Editing a nanobody against a Eubacteriales PH domain-containing protein

The starting design was a 118-residue nanobody that sat against a largely helical surface of its target, a PH domain-containing protein from Eubacteriales.

Target sequence: MTKRERDNWIVNIENTAAVIESQLGAAVVEAVFRRYGAHGTGDLRSSDLPDIFSELYAIEADLN

Starting nanobody: QVQLQESGGGLVQAGGSLRLSCAASGSVSSIIYSGWYRQAPGKEREFVAAIFRRGRTLYADSVKGRFTISRDNAKNTVYLQMNSLKPEDTAVYYCAVIVGGSGNRLYWGQGTQVTVSS

Here is the predicted structure of the unmutated complex.
Amino acid sequence: MTKRERDNWIVNIENTAAVIESQLGAAVVEAVFRRYGAHGTGDLRSSDLPDIFSELYAIEADLN
Amino acid sequence: QVQLQESGGGLVQAGGSLRLSCAASGSVSSIIYSGWYRQAPGKEREFVAAIFRRGRTLYADSVKGRFTISRDNAKNTVYLQMNSLKPEDTAVYYCAVIVGGSGNRLYWGQGTQVTVSS
């Protein structure tokens, strides 16, 4: 995965996580990151980025 | 408005099981999120488990494999089955819901005490 591709995934993840955090609080977002062994976007493995985005996106969709 | 009533807490030996219930009443047709949280004395409230409108579930790492969230939509009730309980699970357990609409506000129950003795 290129640095540009990784940065694009990170932006999308952060935007989706921010919406969820504003509605459900930080703990729910933290629980999702912990499923991937991470505390935030900085320690996500590149191989996990599509999966965590898909999960966050599904959660956001349920809130709409 | 929504009102939540938790039940099922109590004292249990380590390794034991409890089932918590959260019955919702009022404007329940718009519930889009149901969750369990817990708070031990002197600690911050922490997320335990959630179930979303379409059935997606999410668990805190500390309870995964031991706790199961479920719901009965006919009764507007959400359950937390807690197995293999440990002393560190001791806390007041709170049910929370989001009613869909502008703002997506959380509504909280009053909590039920769970005490796990060694």
């Amino acid at each position: 995965m290129t640095k540009r591709e990784r940065d694009n995934w990170i932006v999308n993840i952060e935007n989706t996580a921010a919406v969820i955090e504003s509605q459900l609080g930080a703990a729910v977002v933290e629980a999702v990151f912990r499923r991937y062994g991470a505390h935030g976007t900085g320690d996500l493995r590149s191989s996990d980025l599509p999966d965590i985005f898909s999960e966050l996106y599904a959660i956001e969709a349920d809130l709409n | 408005q929504v009102q939540l009533q938790e039940s099922g807490g109590g004292l249990v030996q380590a390794g034991g099981s409890l089932r918590l219930s959260c019955a919702a009443s009022g404007s329940v047709s718009s519930i889009i999120y149901s969750g369990w949280y817990r708070q031990a004395p002197g600690k911050e409230r922490e997320f335990v488990a959630a179930i979303f409108r379409r059935g997606r579930t999410l668990y805190a790492d500390s309870v995964k494999g031991r706790f199961t969230i479920s719901r009965d939509n006919a009764k507007n009730t959400v359950y937390l089955q807690m197995n293999s309980l440990k002393p560190e699970d001791t806390a007041v357990y709170y049910c929370a819901v989001i009613v869909g609409g502008s703002g997506n506000r959380l509504y909280w129950g009053q909590g039920t005490q769970v005490t796990v003795s060694s």

Nothing was measured at the bench: the structures and all effects on binding were a model's predictions. Residues are numbered sequentially along each chain, without an antibody numbering scheme.

The binder's Tyr33 in CDR1, Phe52 in CDR2 and Ile98 in CDR3 gathered around target Leu24, with Phe52 also reaching Ile59 and Asp62. Binder Arg53 and Arg54 held that same aspartate. Binder Ile32 rested on target Leu63, and binder Asn104 made hydrogen bonds to target Gln23 and the Leu63 backbone. The binder's Phe47 and Leu58 together covered target Ala27, Val28, Ala31 and Val32. This design was the first baseline, meaning the best design so far, from which each variant was made.

After R53E and R54Q, the binder was predicted to bind more loosely. Arg53 had hydrogen-bonded to the backbone of target Asp62, and Arg54 had formed a salt bridge with its side chain. The variant could not be placed reliably on the target. A glutamate beside Asp62 may have been repelled, but the two edits could not be judged separately.

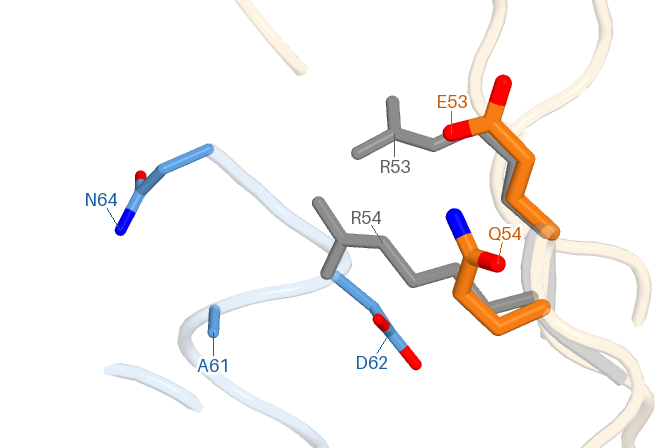
R53E and R54Q beside target Ala61, Asp62 and Asn64, with old side chains in gray, new ones in orange and target residues in blue. Only one of the repeated predictions is pictured each time, with dashes for its possible hydrogen bonds; the discussion ignores those that don't recur across predictions.

S29G, placed in the baseline, seemed inconsequential for predicted binding. Neither serine nor glycine at this CDR1 position kept a steady contact with the target, so there was presumably little to lose. Serine stayed.

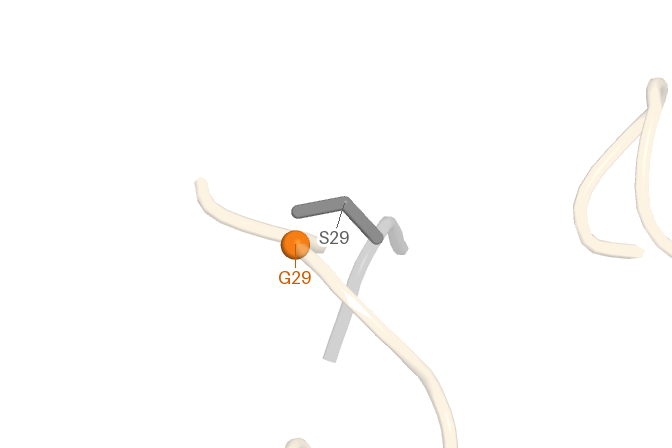
S29G, with no target residue near enough to be drawn.

With R53H and R54N, binding was expected to be compromised. Both arginines that held target Asp62 gave way to shorter, largely neutral side chains, and no dependable pose emerged. Since no acid was introduced, losing reach and positive charge across the pair may have been damaging enough.

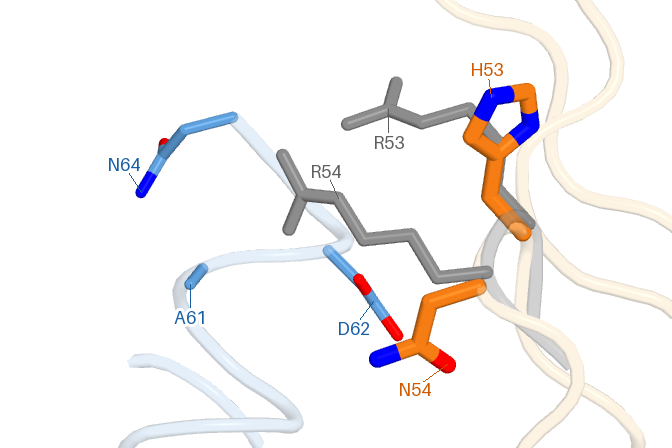
R53H and R54N laid onto the baseline pose, near target Ala61, Asp62 and Asn64.

After R54L alone, the binder was predicted to bind as before. Leucine gave up the salt bridge but still lay against target Asp62. Elsewhere, binder Tyr37 gained a hydrogen bond to the target's Leu24 backbone, and binder Ile98 replaced Asn104 in packing against target Gln23. The salt bridge thus looked dispensable, at least with Arg53 present. The edit was not kept.

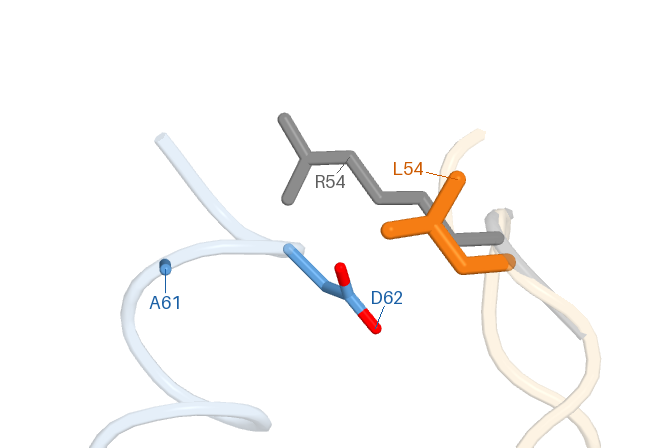
R54L beside target Ala61 and Asp62.

Y33N with F52L appeared unfavorable to predicted binding. Both binder rings had lain against target Leu24, and Phe52 had also met Ile59 and Asp62. The variant had no clear placement. Smaller side chains probably covered this hydrophobic patch less well, though either edit could have been responsible.

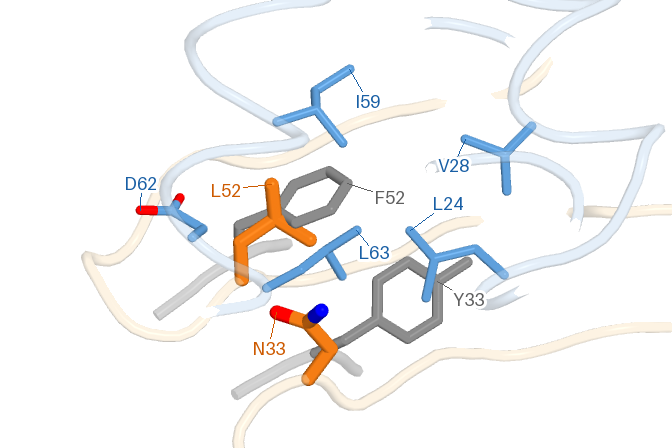
Y33N and F52L among target Leu24, Val28, Ile59, Asp62 and Leu63.

Making R53I and N104F was expected to impair binding. Arg53 had bonded to the target backbone at Asp62, and Asn104 to Gln23 and the backbone at Leu63. Neither new side chain can form such hydrogen bonds, which offered a plausible cause, but there was no trustworthy pose in which to check it.

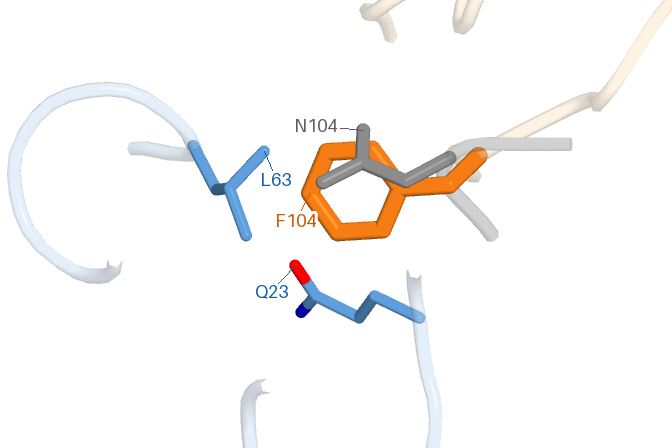
N104F laid onto the baseline pose, near target Gln23 and Leu63.

After R56Y and L58F, the binder was predicted to hold the target less tightly. In CDR2, Arg56 had grazed target Glu55, Ala58, Ile59 and Asp62, while Leu58 sat on Ala31 and Val32. The new arrangement was uncertain. Removing a positive charge near two acids might have hurt, as might crowding the helix with a ring.

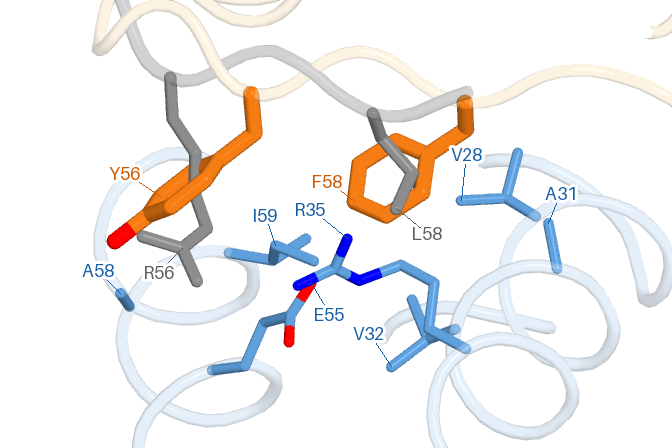
R56Y and L58F facing target residues including Ala31, Val32, Glu55 and Ile59.

Y33M seemed to make no real difference to modelled binding. Methionine kept the tyrosine's contact with target Leu24. Binder Tyr37 picked up target Val28 and a hydrogen bond to the Leu24 backbone, while binder Leu58 lost Ala31. A flexible hydrophobic side chain could apparently stand in for this ring, but the baseline kept tyrosine.

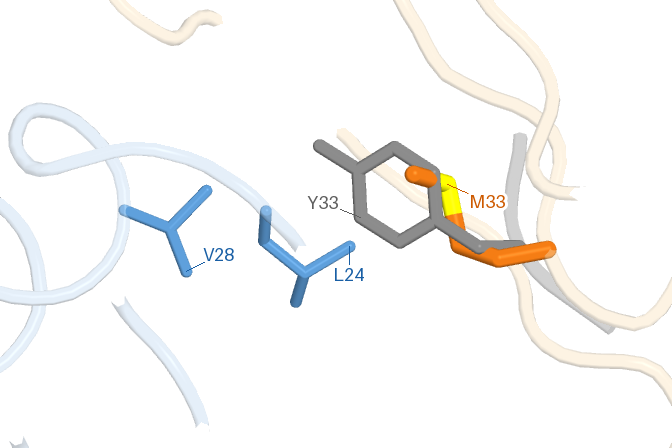
Y33M beside target Leu24 and Val28.

With F52I and R53N, binding was expected to suffer. These edits removed the ring spanning target Leu24, Ile59 and Asp62, along with the arginine bonded to the Asp62 backbone. No convincing complex formed in the model. Both positions had figured in earlier losses, but neither had been changed alone.

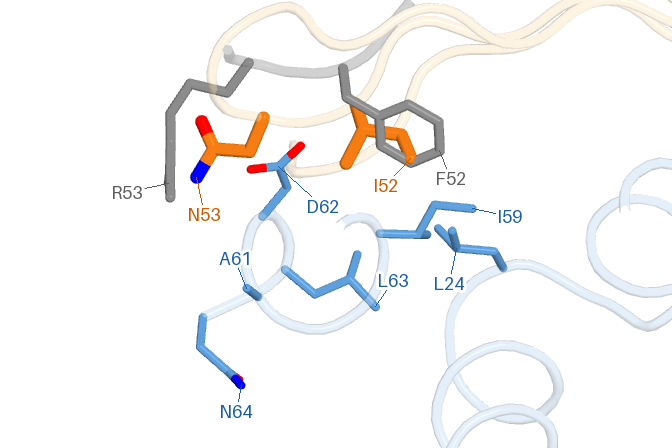
F52I and R53N near target residues including Leu24, Ile59, Asp62 and Leu63.

After I32V, the binder was predicted to bind about as well as before. Valine, one carbon smaller, still rested on target Leu63. A salt bridge appeared between binder Asp61, in the framework, and target Arg34, without evident benefit. The edit was set aside.

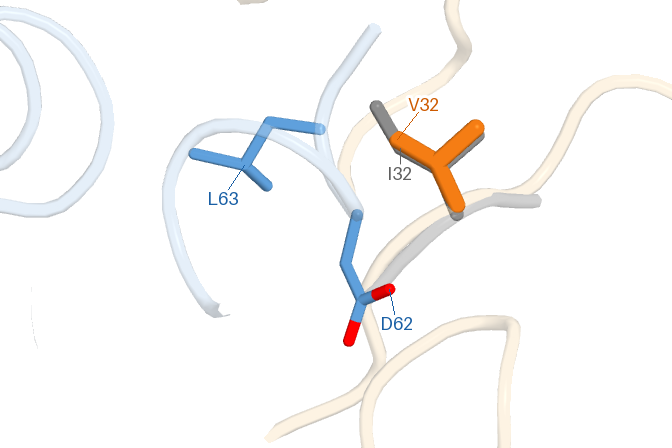
I32V beside target Asp62 and Leu63.

I32L appeared favorable to predicted binding and became part of the baseline. Leucine also rested on target Leu63, and the bridge from binder Asp61 to target Arg34 appeared again. In addition, binder Lys64 no longer sat close to the like charge of target Arg35. Because the valine variant had gained the same bridge, the likelier explanations were a better fit of leucine, which branches farther from the backbone, or relief of that repulsion.

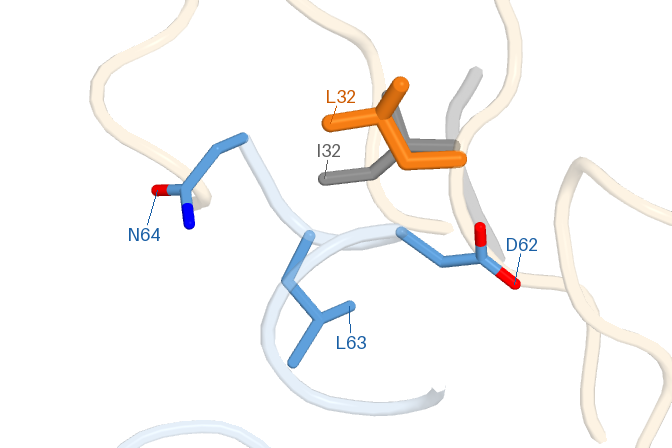
I32L beside target Asp62, Leu63 and Asn64.

With Y59L and N104L, binding was expected to be severely compromised. Binder Tyr59 had only brushed target Ala31, whereas Asn104 had linked target Gln23 and the Leu63 backbone through hydrogen bonds that a leucine side chain cannot make. The variant lacked a reliable pose. Losing Asn104 was the more obvious suspect, although the paired edits left that unproven.

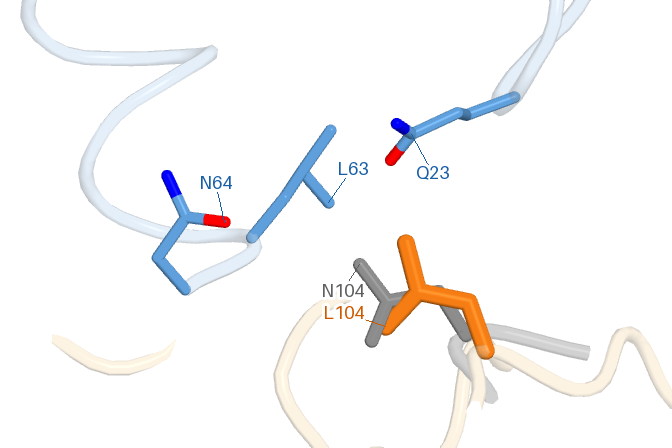
N104L near target Gln23, Leu63 and Asn64.

After F52K, the binder was predicted to bind far more loosely. The ring that had covered target Leu24, Ile59 and Asp62 was gone, and the model could not settle on a complex. Lysine might in principle pair with Asp62, but a thin, charged side chain was probably a poor replacement against the two hydrophobic residues.

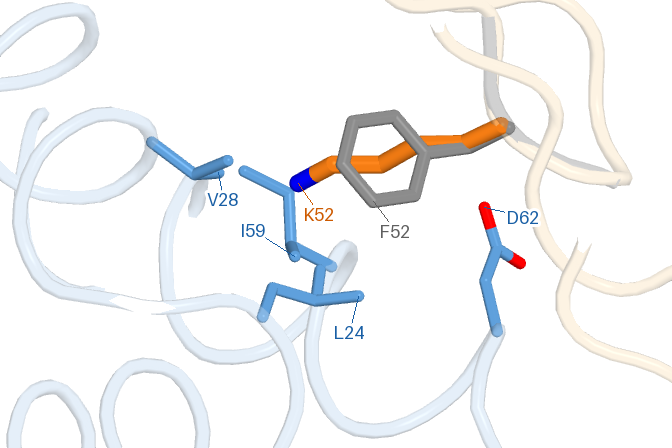
F52K laid onto the baseline pose, near target Leu24, Val28, Ile59 and Asp62.

S29G with L106Y seemed to favor binding in the model, and both were carried forward. Binder position 29 still had no steady partner. In CDR3, Leu106 had only skimmed target Gln23 and Leu24, whereas Tyr106 lay against Gln23 and hydrogen-bonded to it. Tyrosine suits a glutamine neighbor by offering both a flat face and a hydroxyl. S29G had been neutral alone in the starting design, which pointed to L106Y as the likely source of the gain.

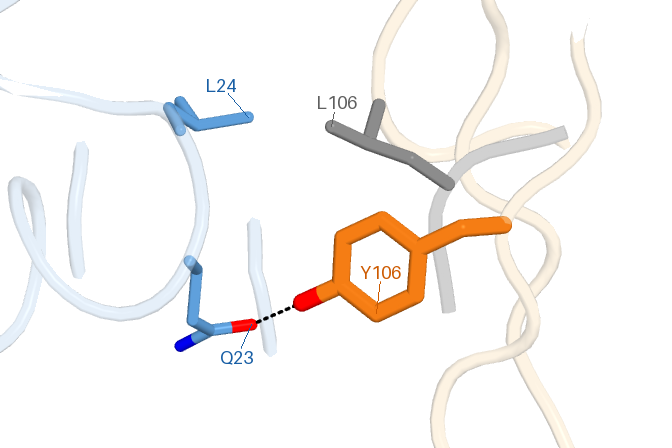
L106Y beside target Gln23 and Leu24.

Making F52L in this new baseline was expected to weaken binding greatly. The contacts with target Leu24, Ile59 and Asp62 gave way to an uncertain pose. Leucine preserved the hydrophobic character, so the site seemed to need the size or flatness of phenylalanine as well.

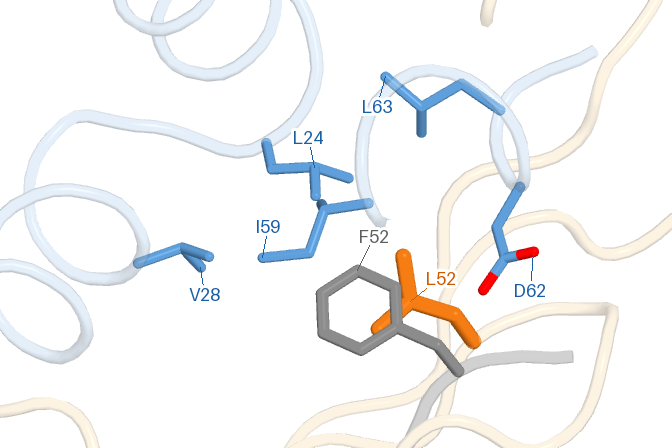
F52L among target Leu24, Val28, Ile59, Asp62 and Leu63.

After F52V, the binder was predicted to bind much more weakly. Again it could not be positioned with confidence. Valine is shorter than leucine and presumably could not stretch from target Leu24 to Ile59 and Asp62 as the ring had, consistent with the other replacements of Phe52.

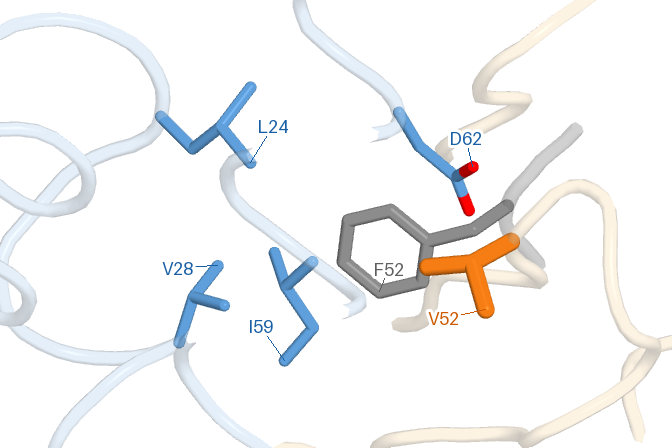
F52V among target Leu24, Val28, Ile59 and Asp62.

I98L appeared strongly favorable to predicted binding and joined the baseline. Like isoleucine, leucine lay against target Leu24, but its neighbors' contacts changed. Binder Tyr33 gained target Val28, and binder Tyr106 traded its packing and hydrogen bond with Gln23 for packing on Leu24. Moving the side-chain branch may have let the whole cluster close more snugly around Leu24, though the contacts alone did not explain so large a gain. The Tyr106 hydrogen bond was apparently expendable.

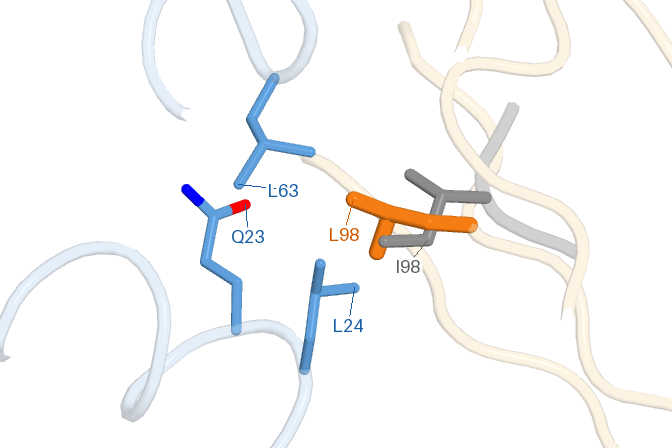
I98L near target Gln23, Leu24 and Leu63.

With L98G, binding was expected to be badly impaired. Glycine removed the entire side chain that had met target Leu24, and no credible pose remained. It may have left a cavity in the hydrophobic cluster, made CDR3 more flexible, or both. Leu98 stayed.

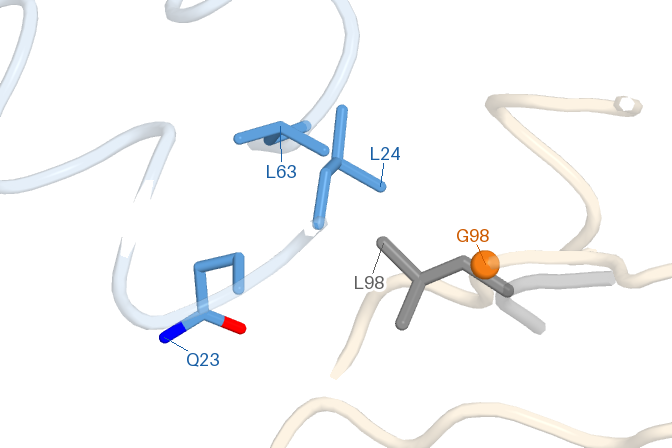
L98G near target Gln23, Leu24 and Leu63.

After Y59R, the binder was predicted to bind much as before, and the edit was not adopted. Tyrosine had made only glancing contact with target Ala31, arginine found no lasting partner, and binder Leu58 lost its packing against target Arg35. This tolerance supported the idea that N104L had caused the earlier loss alongside Y59L, although leucine at position 59 was never tested alone.

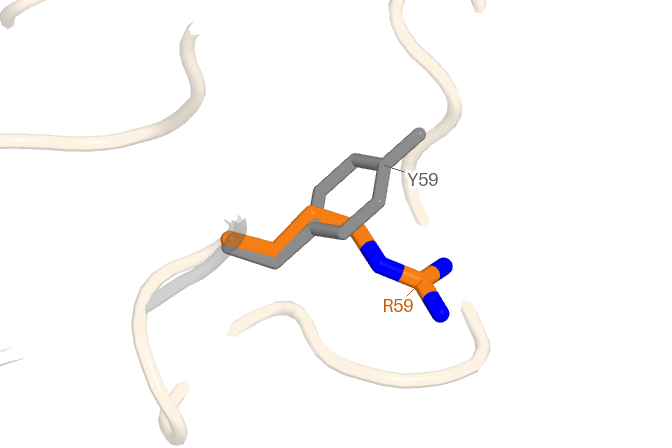
Y59R, with no target residue close enough to show.

The best design overall carried S29G, I32L, I98L and L106Y. It was predicted to bind far better than the start, with a confidently modelled interface.

Final nanobody: QVQLQESGGGLVQAGGSLRLSCAASGSVGSILYSGWYRQAPGKEREFVAAIFRRGRTLYADSVKGRFTISRDNAKNTVYLQMNSLKPEDTAVYYCAVLVGGSGNRYYWGQGTQVTVSS

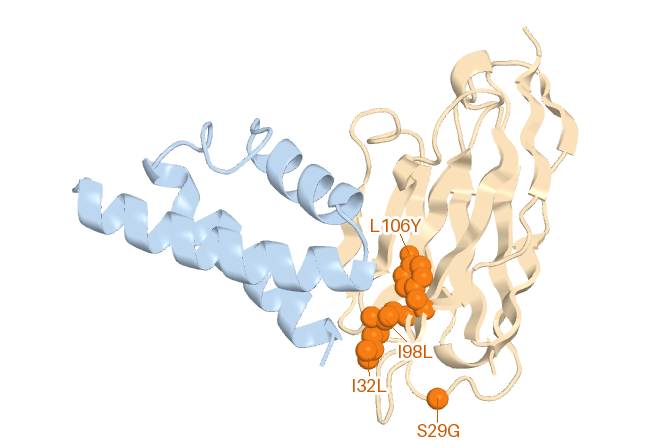
The whole final complex, with the target in pale blue, the binder in pale orange and the side chains that differ from the start as orange spheres.

Taken together, the predictions favored a closely fitted hydrophobic cluster around target Leu24, built from binder Tyr33, Phe52, Leu98 and Tyr106. Position 52 wanted its phenylalanine ring, and position 98 strongly preferred leucine to isoleucine, while position 33 accepted methionine. Against target Leu63, binder position 32 did better with leucine than with isoleucine or valine. Binder Phe47 and Leu58 extended the nonpolar contact over target Val28 and Ala31.

Around that core, the favored design kept polar partners: binder Arg53 for the target backbone at Ala61 and Asp62, and binder Asn104 for Gln23 and the Leu63 backbone. Both looked worth preserving, though they were changed only in paired edits. Binder Arg54, Arg56 and Asp61 formed salt bridges with target Asp62, Glu55 and Arg34, respectively, but Arg54 could give way to leucine, and the Asp61 bridge brought no clear gain by itself. Binder positions 29 and 59 tolerated the single edits tried. The predictions argued against aliphatic or charged replacements for Phe52, glycine at position 98, hydrophobic replacements for Asn104, and removing Arg53 and Arg54 together.